Nanobody substitutions against a four-helix bundle copper-binding protein

The starting design was a nanobody (VHH) that sat with all three CDR loops against the helices of its target, a four-helix bundle copper-binding protein from the Terrabacteria group.

Starting design: QVKLEESGGGLVQAGRSLRLSCAASEHIRHYLYVGWFRQAPGKERESVAVIHVVRGRTSYADSVKGRFTISRDNAKKTLYLQMNSLKPEDTAVYYCAAFPPDDEENGSWGQGTQVTVSS

Target: MSVTAKMLATRPVAVGQADREALVSCLDQVLECAQACTVCADACLAEEQVAELRRCIRTDLNCADVCHATARVLSRFTGEDADLVRDVLETCATVCLACGAECERHASMHEHCAVCAEACRNCADACQALLATLA

Modelled complex:
């Protein structure tokens, strides 16, 4: 059981068990995506072809920022304010899809973009899975 | 890029129904918009029915609203168009398409399937 799972299981107000599993997965994926995008943006700056990676860098930085904010909002989610959390998740999933698509454009040339694209897709999947529980 | 392949087209009498299918090589949930478009001879391609993947909202052209229904099966990587009460005006090549966020120009398109509605 991850630290995220232990923290959400031991706090005084908690979501139901099924929602908790989706929430833990989403939190872990969002944090992993934020880190992947942060590293990828910096890796892009180090490439000789940096001029061709400007959009990728910006998209990485935007995705990292949105994922960090999303992780903080989700860490406070107890089942209340579900409409607000839905809006945050929809935005995060959209940004992750955009970042994943942009990173994929460069994946054959730059392996760090391939790794980041996968992290973004996994994050978008986790956001959509959590969204499905909030219906 | 995702590969899209349409099926289910053909010749049909007005008032009848057809169901189009679009098989995707990748999960369609990784695109922002997926949908059906059509192009009649001598006309520009037009949107028929579109799903916003994240929000799950659907939109339809006014000319098909109430008659056509778009749906998807994420597990089968398949998009559907149920076309009821077909009219001769629905005669066109129907295309399946998937678009990344904010990039309609870099959408992936199928090769199209002919639908012909006889009066």
């Amino acid at each position: 059981m991850s630290v995220t799972a232990k923290m959400l299981a031991t706090r005084p107000v908690a979501v139901g068990q099924a929602d908790r599993e989706a929430l833990v997965s989403c939190l872990d994926q969002v944090l992993e995506c934020a880190q992947a995008c942060t590293v990828c943006a910096d890796a892009c700056l180090a490439e000789e072809q940096v001029a061709e990676l400007r959009r990728c860098i910006r998209t990485d930085l935007n995705c990292a920022d949105v994922c960090h904010a999303t992780a903080r909002v989700l860490s406070r989610f107890t089942g209340e304010d579900a409409d607000l959390v839905r809006d945050v998740l929809e935005t995060c999933a959209t940004v992750c899809l955009a970042c994943g698509a942009e990173c994929e454009r460069h994946a054959s040339m730059h392996e760090h973009c391939a790794v980041c694209a996968e992290a973004c897709r996994n994050c978008a999947d986790a956001c959509q899975a959590l969204l499905a529980t909030l219906a | 890029q995702v590969k899209l392949e349409e099926s289910g087209g053909g010749l049909v009498q007005a008032g009848r129904s057809l169901r189009l299918s679009c098989a995707a090589s990748e999960h369609i949930r990784h695109y922002l918009y997926v949908g059906w478009f059509r192009q009649a001879p001598g006309k520009e391609r037009e949107s028929v029915a579109v799903i916003h993947v994240v929000r799950g909202r659907t939109s339809y052209a006014d000319s098909v609203k109430g008659r056509f229904t778009i749906s998807r099966d994420n597990a089968k990587k398949t998009l559907y168009l149920q076309m009821n009460s077909l009219k001769p005006e629905d005669t066109a090549v129907y295309y399946c398409a998937a678009f990344p966020p904010d990039d309609e120009e870099n959408g992936s398109w199928g090769q199209g399937t002919q639908v012909t509605v006889s009066s």

Nothing was tested at the bench, so every structure and binding effect here is a computed prediction. Numbering is sequential along each chain and follows no antibody scheme.

In CDR1, Arg29 formed a salt bridge with target Asp125 and a backbone hydrogen bond with target Gln128, while His30 lay against target Arg121 and hydrogen-bonded to Asp125. In CDR2, Val54 rested on target Glu90 and Ala93, and binder Arg55 paired with that glutamate. In CDR3, Pro101 covered target Leu97 and Ala98. Each design was made from the running best, initially this nanobody.

1. Arg29Asn + His30Gln replaced both residues that bonded to target Asp125. The sequence containing them was predicted to bind more loosely and was dropped. No reliable pose emerged, so the loss of those bonds is only a possible explanation.

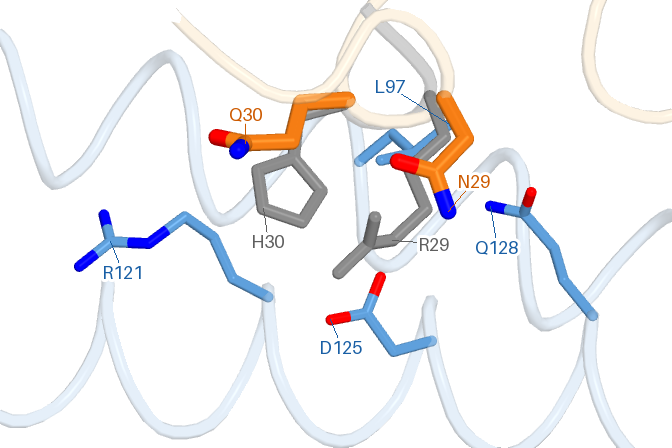
Arg29Asn + His30Gln, with old side chains in gray, new ones in orange, and target Leu97, Arg121, Asp125 and Gln128 in blue. These views use one predicted model apiece and draw its polar contacts as dashes; some don't hold up in repeat predictions, and the text doesn't count them.

2. His30Phe + Val53Thr + Pro100Asp + Asn106Tyr changed the histidine on target Arg121 and Asp125, plus residues that grazed target Gln128, Ala101 and Arg105, respectively. This form was predicted to grip far less tightly and was discarded. It could not be placed with confidence, and no single substitution could be blamed.

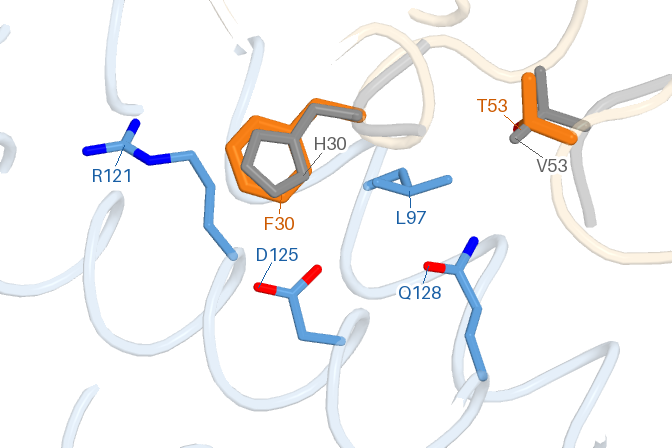
His30Phe and Val53Thr with target Leu97, Arg121, Asp125 and Gln128.

3. Tyr31Arg + Leu32Ile altered CDR1 residues that brushed target Leu97 and Thr94. Introduced into the starting design, the pair was a large predicted setback and was not kept. There was no dependable pose, and the faint original contacts did not explain the loss.

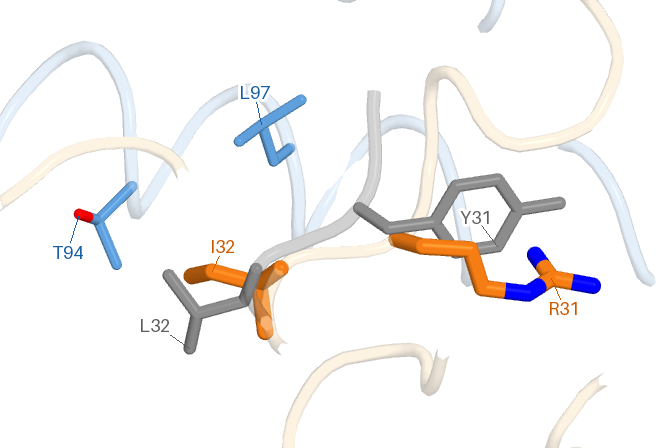
Tyr31Arg + Leu32Ile with target Thr94 and Leu97.

4. Arg29Ser + Pro100Phe replaced the arginine paired with target Asp125 and the proline near target Ala101. Predicted affinity stayed about as it was, so the starting design remained the running best. Ser29 made only glancing contacts, while Phe100 lay on target Leu97 and Ala101 and binder Pro101 lost its packing. Binder Leu32 and Arg55 gained contacts with target Thr94 and Thr91, respectively, so gains may have offset losses.

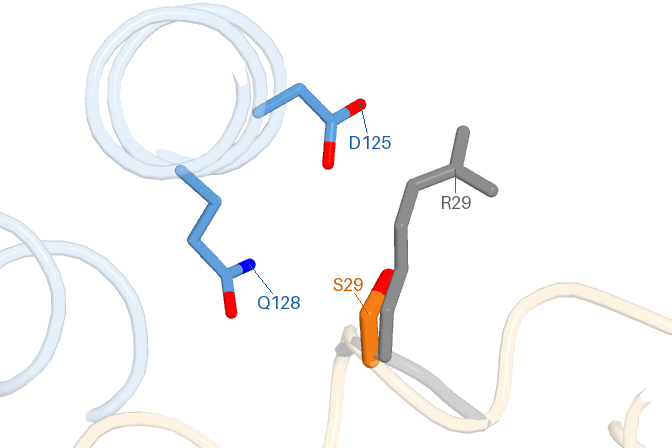
Arg29Ser with target Asp125 and Gln128.

5. His30Phe + Arg55Ser replaced the histidine on target Arg121 and Asp125 and the arginine paired with target Glu90. This sequence was predicted to bind more tightly and became the running best. The pose shifted, seating Phe30 among target Leu97, Gly100, Ala101, Glu104, Ala117 and Arg121. Binder Arg29 traded target Asp125 for Glu104 and Glu118, and Ser55 hardly reached target Glu90. The small glycine and alanines plausibly left a hollow for a nonpolar ring, though this design did not separate the two substitutions.

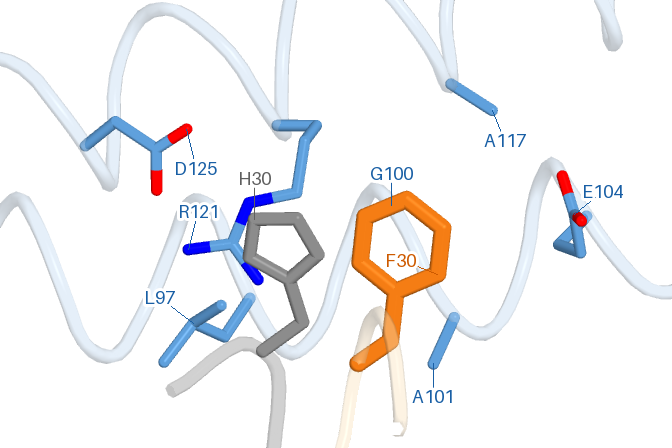
His30Phe with target Leu97, Gly100, Ala101, Glu104, Ala117, Arg121 and Asp125.

6. Asp103Tyr replaced a CDR3 residue salt-bridged to target Arg105. The Asp103Tyr form was predicted to grip about as tightly and was not carried forward. Tyr103 found no stable partner, but binder Asp102 gained a salt bridge with target Arg55, perhaps compensating.

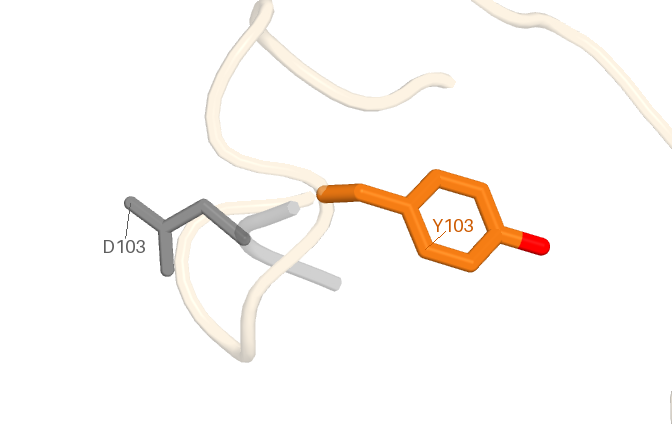
Asp103Tyr, with the old binder laid onto the new pose and no target residue near enough to draw.

7. Arg29Ser + Phe30His changed the arginine bridging target Glu104 and Glu118 and the ring seated by target Gly100. Together they were a large setback for computed binding and were dropped. No trustworthy pose resulted, although losing both sets of CDR1 contacts would be a reasonable explanation.

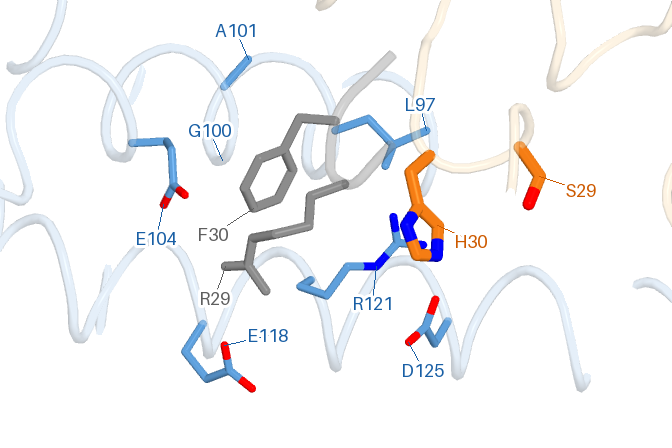
Arg29Ser + Phe30His laid onto the earlier design's pose, with target residues including Leu97, Gly100, Glu104, Glu118 and Arg121.

8. Tyr31Glu + Pro101Ile changed one residue that skimmed target Leu97 and another that rested on target Ala98. The pair left expected affinity roughly as it was and was not kept. Glu31 and Ile101 made the same contacts as their predecessors, which probably explains the indifference.

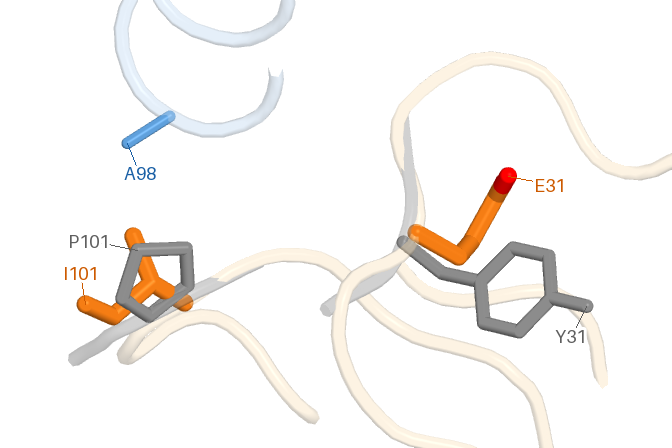
Tyr31Glu + Pro101Ile with target Ala98.

9. Leu32Val shortened a CDR1 side chain lying against target Thr94. The sequence containing it was modelled as binding more tightly and became the running best. Val32 contacted both target Thr94 and Leu97. Binder His52 gained a hydrogen bond to Thr94, and binder Asp103 gained packing and a salt bridge with target Arg55. The smaller side chain may have let the neighbouring loops settle closer.

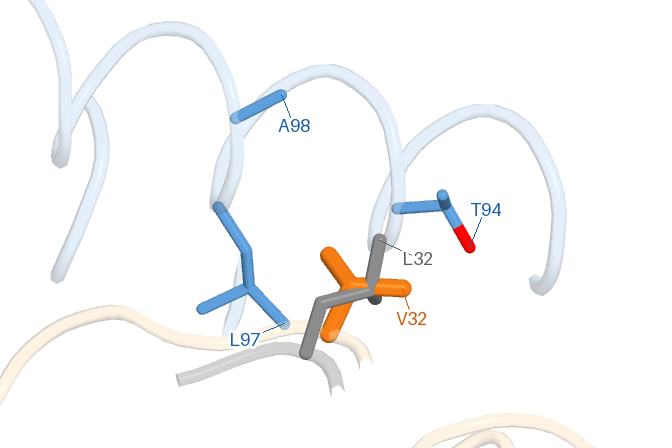
Leu32Val with target Thr94, Leu97 and Ala98.

10. Asp103Tyr + Asn106Gly replaced the aspartate, now paired with target Arg55 but close to the like charge of target Glu102, and an asparagine that grazed target Arg105. This form was predicted to grip less tightly and was set aside. Neither new residue held a lasting contact. The lost salt bridge or a floppier loop with glycine could have been responsible.

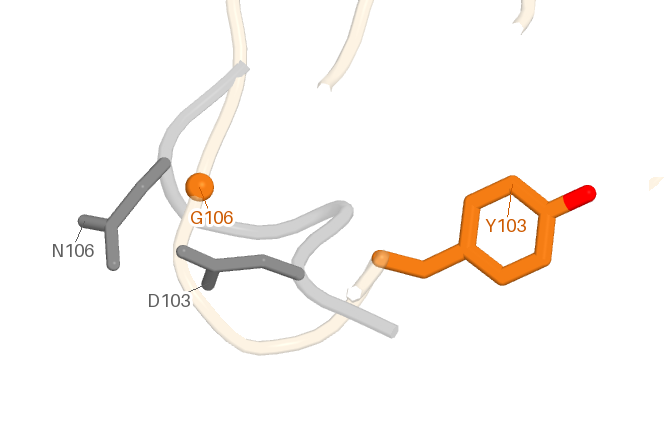
Asp103Tyr + Asn106Gly, with the old binder laid onto the new pose and no target residue near enough to draw.

11. Val34Ile + Pro100Ile + Asp103Tyr + Glu105Tyr changed the proline on target Ala101, the aspartate on target Arg55, and two residues without steady contacts. Introduced together, they improved predicted binding and gave the next running best. Ile100 rested on target Ala98, Tyr103 lay against target Arg55 and Glu102 and hydrogen-bonded to the latter, and Tyr105 leaned on target Arg105. Ile34 made no steady contact, and binder Val32 and Pro101 lost their packing with target Leu97 and Ala98, respectively. Tyrosine can lie along charged side chains, and removing acids may have eased repulsion from target Glu102. Since Asp103Tyr had not helped in designs 6 or 10, any benefit from it probably depended on its neighbours.

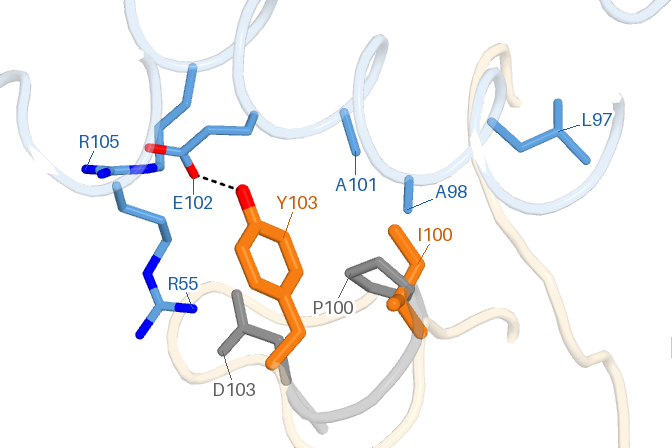
Pro100Ile and Asp103Tyr with target Arg55, Leu97, Ala98, Ala101, Glu102 and Arg105.

12. Arg29Ser + Phe30His, now alongside the altered CDR3, replaced the arginine on target Glu104 and Glu118 and the ring in the hollow. The pair greatly weakened predicted affinity and was dropped. Ser29 only brushed target Leu97 and His30 only brushed target Arg121. Small gains elsewhere apparently could not make up for these losses.

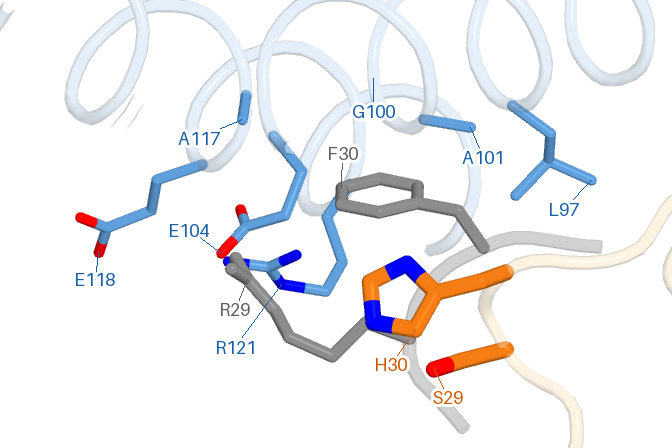
Arg29Ser + Phe30His with target residues including Leu97, Glu104, Glu118 and Arg121.

13. Gly56Asn added a side chain at a CDR2 position with no stable target contact. This sequence was predicted to bind with about unchanged tightness, and the running best stood. Asn56 also found no partner. Binder Arg57 lost its salt bridge with target Glu90, suggesting that this bridge contributed little.

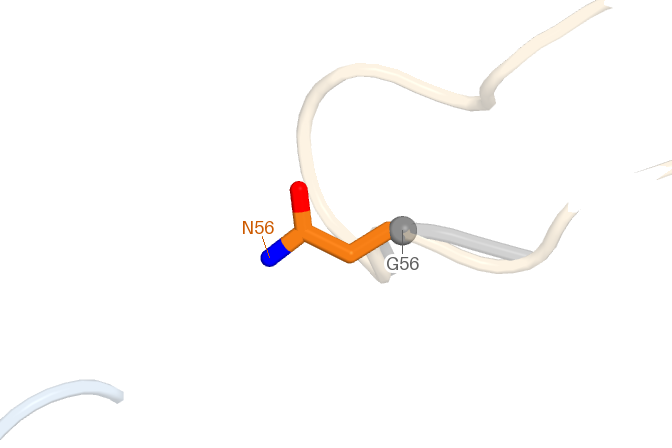
Gly56Asn, with no target residue near enough to draw.

14. Arg29His + Arg57Lys replaced the arginine paired with target Glu104 and Glu118 and the one paired with target Glu90. This form gripped less tightly in the prediction and was not kept. His29 retained the backbone hydrogen bond to target Arg121 and hydrogen-bonded to Glu104, but formed no salt bridge, while Lys57 had no steady contact. Given design 13, position 29 was the likelier cause.

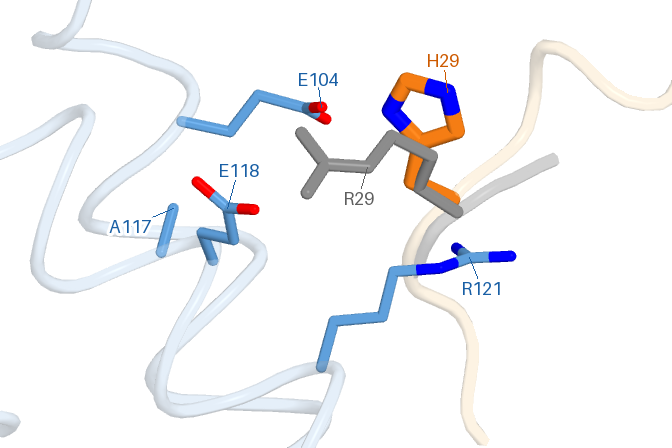
Arg29His with target Glu104, Ala117, Glu118 and Arg121.

15. Phe30His + Tyr105Glu returned the ring in the hollow and the tyrosine on target Arg105 to their starting identities. In this binder they were a large setback for predicted binding and were discarded. The pose shifted, His30 contacted only target Glu104 and Arg121, and Glu105 had no stable partner. Binder Arg29 lost both salt bridges and its backbone hydrogen bond, so the damage probably spread beyond the substituted residues.

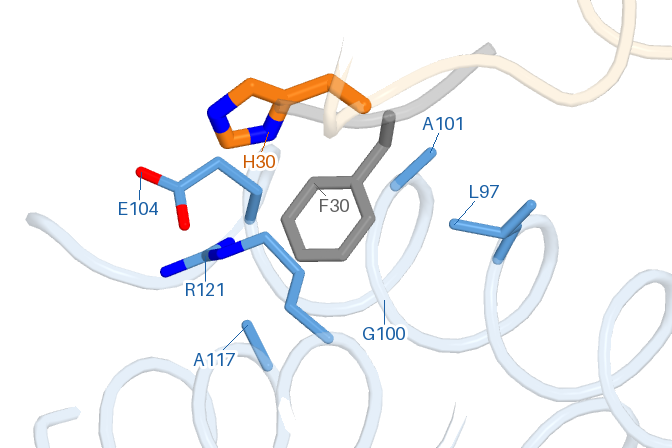
Phe30His with target Leu97, Gly100, Ala101, Glu104, Ala117 and Arg121.

16. Arg29Gln + Tyr105Gly replaced the arginine on target Glu104 and Glu118 and the tyrosine on target Arg105. The pair weakened computed affinity and was dropped. Gln29 touched Glu104 and kept the backbone bond to target Arg121, while Gly105 scarcely reached Arg105. The lost charge, the lost ring or both could account for the result.

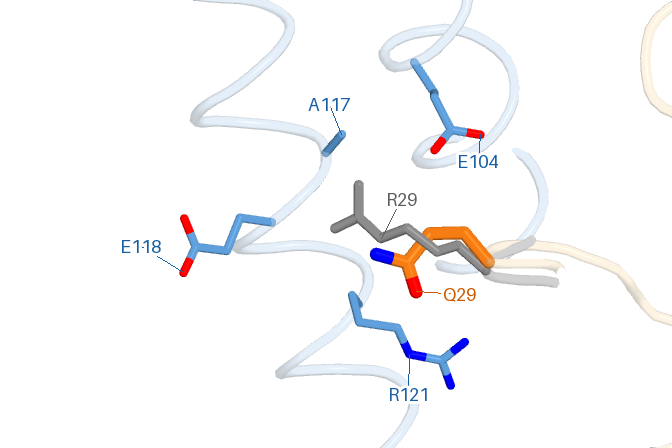
Arg29Gln with target Glu104, Ala117, Glu118 and Arg121.

17. Phe30His alone changed the ring seated by target Gly100, Ala101 and Ala117. The sequence containing it was predicted to bind far more loosely and was not kept. His30 contacted only target Glu104. Binder Arg29 lost its bridge to that glutamate and sat near the like charge of target Arg121. This isolated the value of Phe30, suggesting that the smaller, more polar histidine neither filled the hollow nor held its neighbour in place.

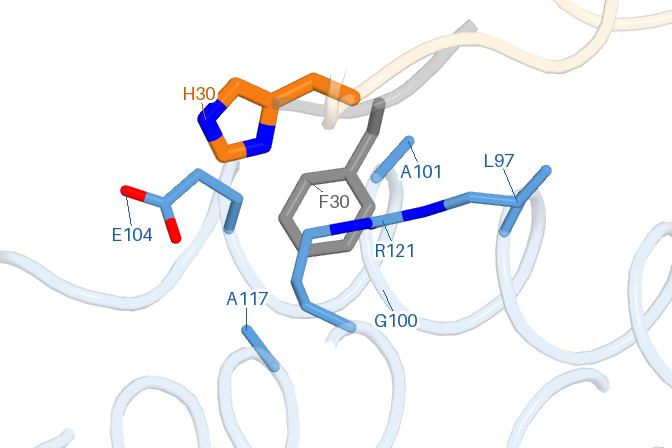
Phe30His with target Leu97, Gly100, Ala101, Glu104, Ala117 and Arg121.

18. Phe30His + Val53Thr changed the same ring and a CDR2 valine that skimmed target Leu97 and Gln128. This form was expected to grip far less tightly and was dropped. Both new residues made only glancing contacts, and binder Arg29 lost its salt bridges and backbone bond. Judging by design 17, Phe30His was probably enough to cause the loss.

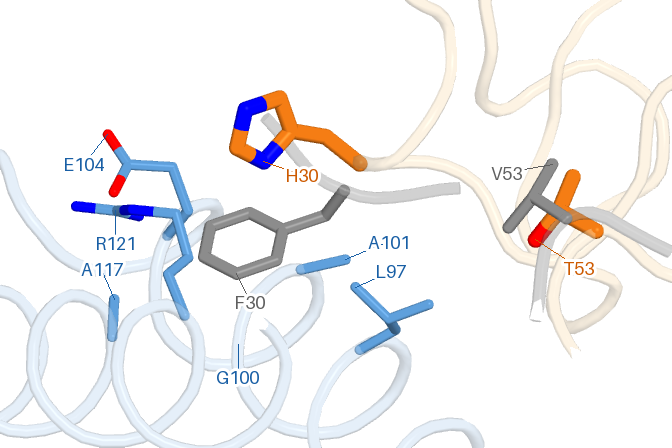
Phe30His + Val53Thr with target Leu97, Gly100, Ala101, Glu104, Ala117 and Arg121.

The overall best was design 11, carrying His30Phe + Leu32Val + Val34Ile + Arg55Ser + Pro100Ile + Asp103Tyr + Glu105Tyr. Its predicted binding was far better than the starting design's, with moderate confidence in the modelled interface.

Final design: QVKLEESGGGLVQAGRSLRLSCAASEHIRFYVYIGWFRQAPGKERESVAVIHVVSGRTSYADSVKGRFTISRDNAKKTLYLQMNSLKPEDTAVYYCAAFIPDYEYNGSWGQGTQVTVSS

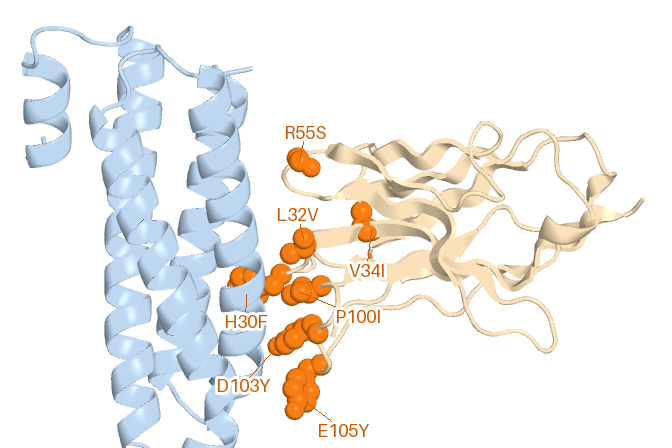
The whole final complex, with the target in pale blue, the binder in pale orange, and side chains that differ from the start as orange spheres.

Against this target, the predictions most clearly favored a nonpolar ring at binder position 30, seated among target Leu97, Gly100, Ala101, Glu104, Ala117 and Arg121, although it did not rescue design 2. Beside that phenylalanine they favored a long, positive Arg29 reaching target Glu104 and Glu118, though it was never substituted alone. At position 32, by target Thr94, compact valine was preferred to leucine.

In CDR3 they favored, as a group, a nonpolar Ile100 on target Ala98 and tyrosines at 103 and 105 against target Arg55, Glu102 and Arg105. CDR2 completed the interface, with His52 on target Thr94, Val54 on target Glu90 and Ala93, and an apparently dispensable bridge from Arg57 to Glu90. The predictions argued against histidine at 30, against giving up Arg29 once Phe30 was seated, and against combining Arg31 with Ile32.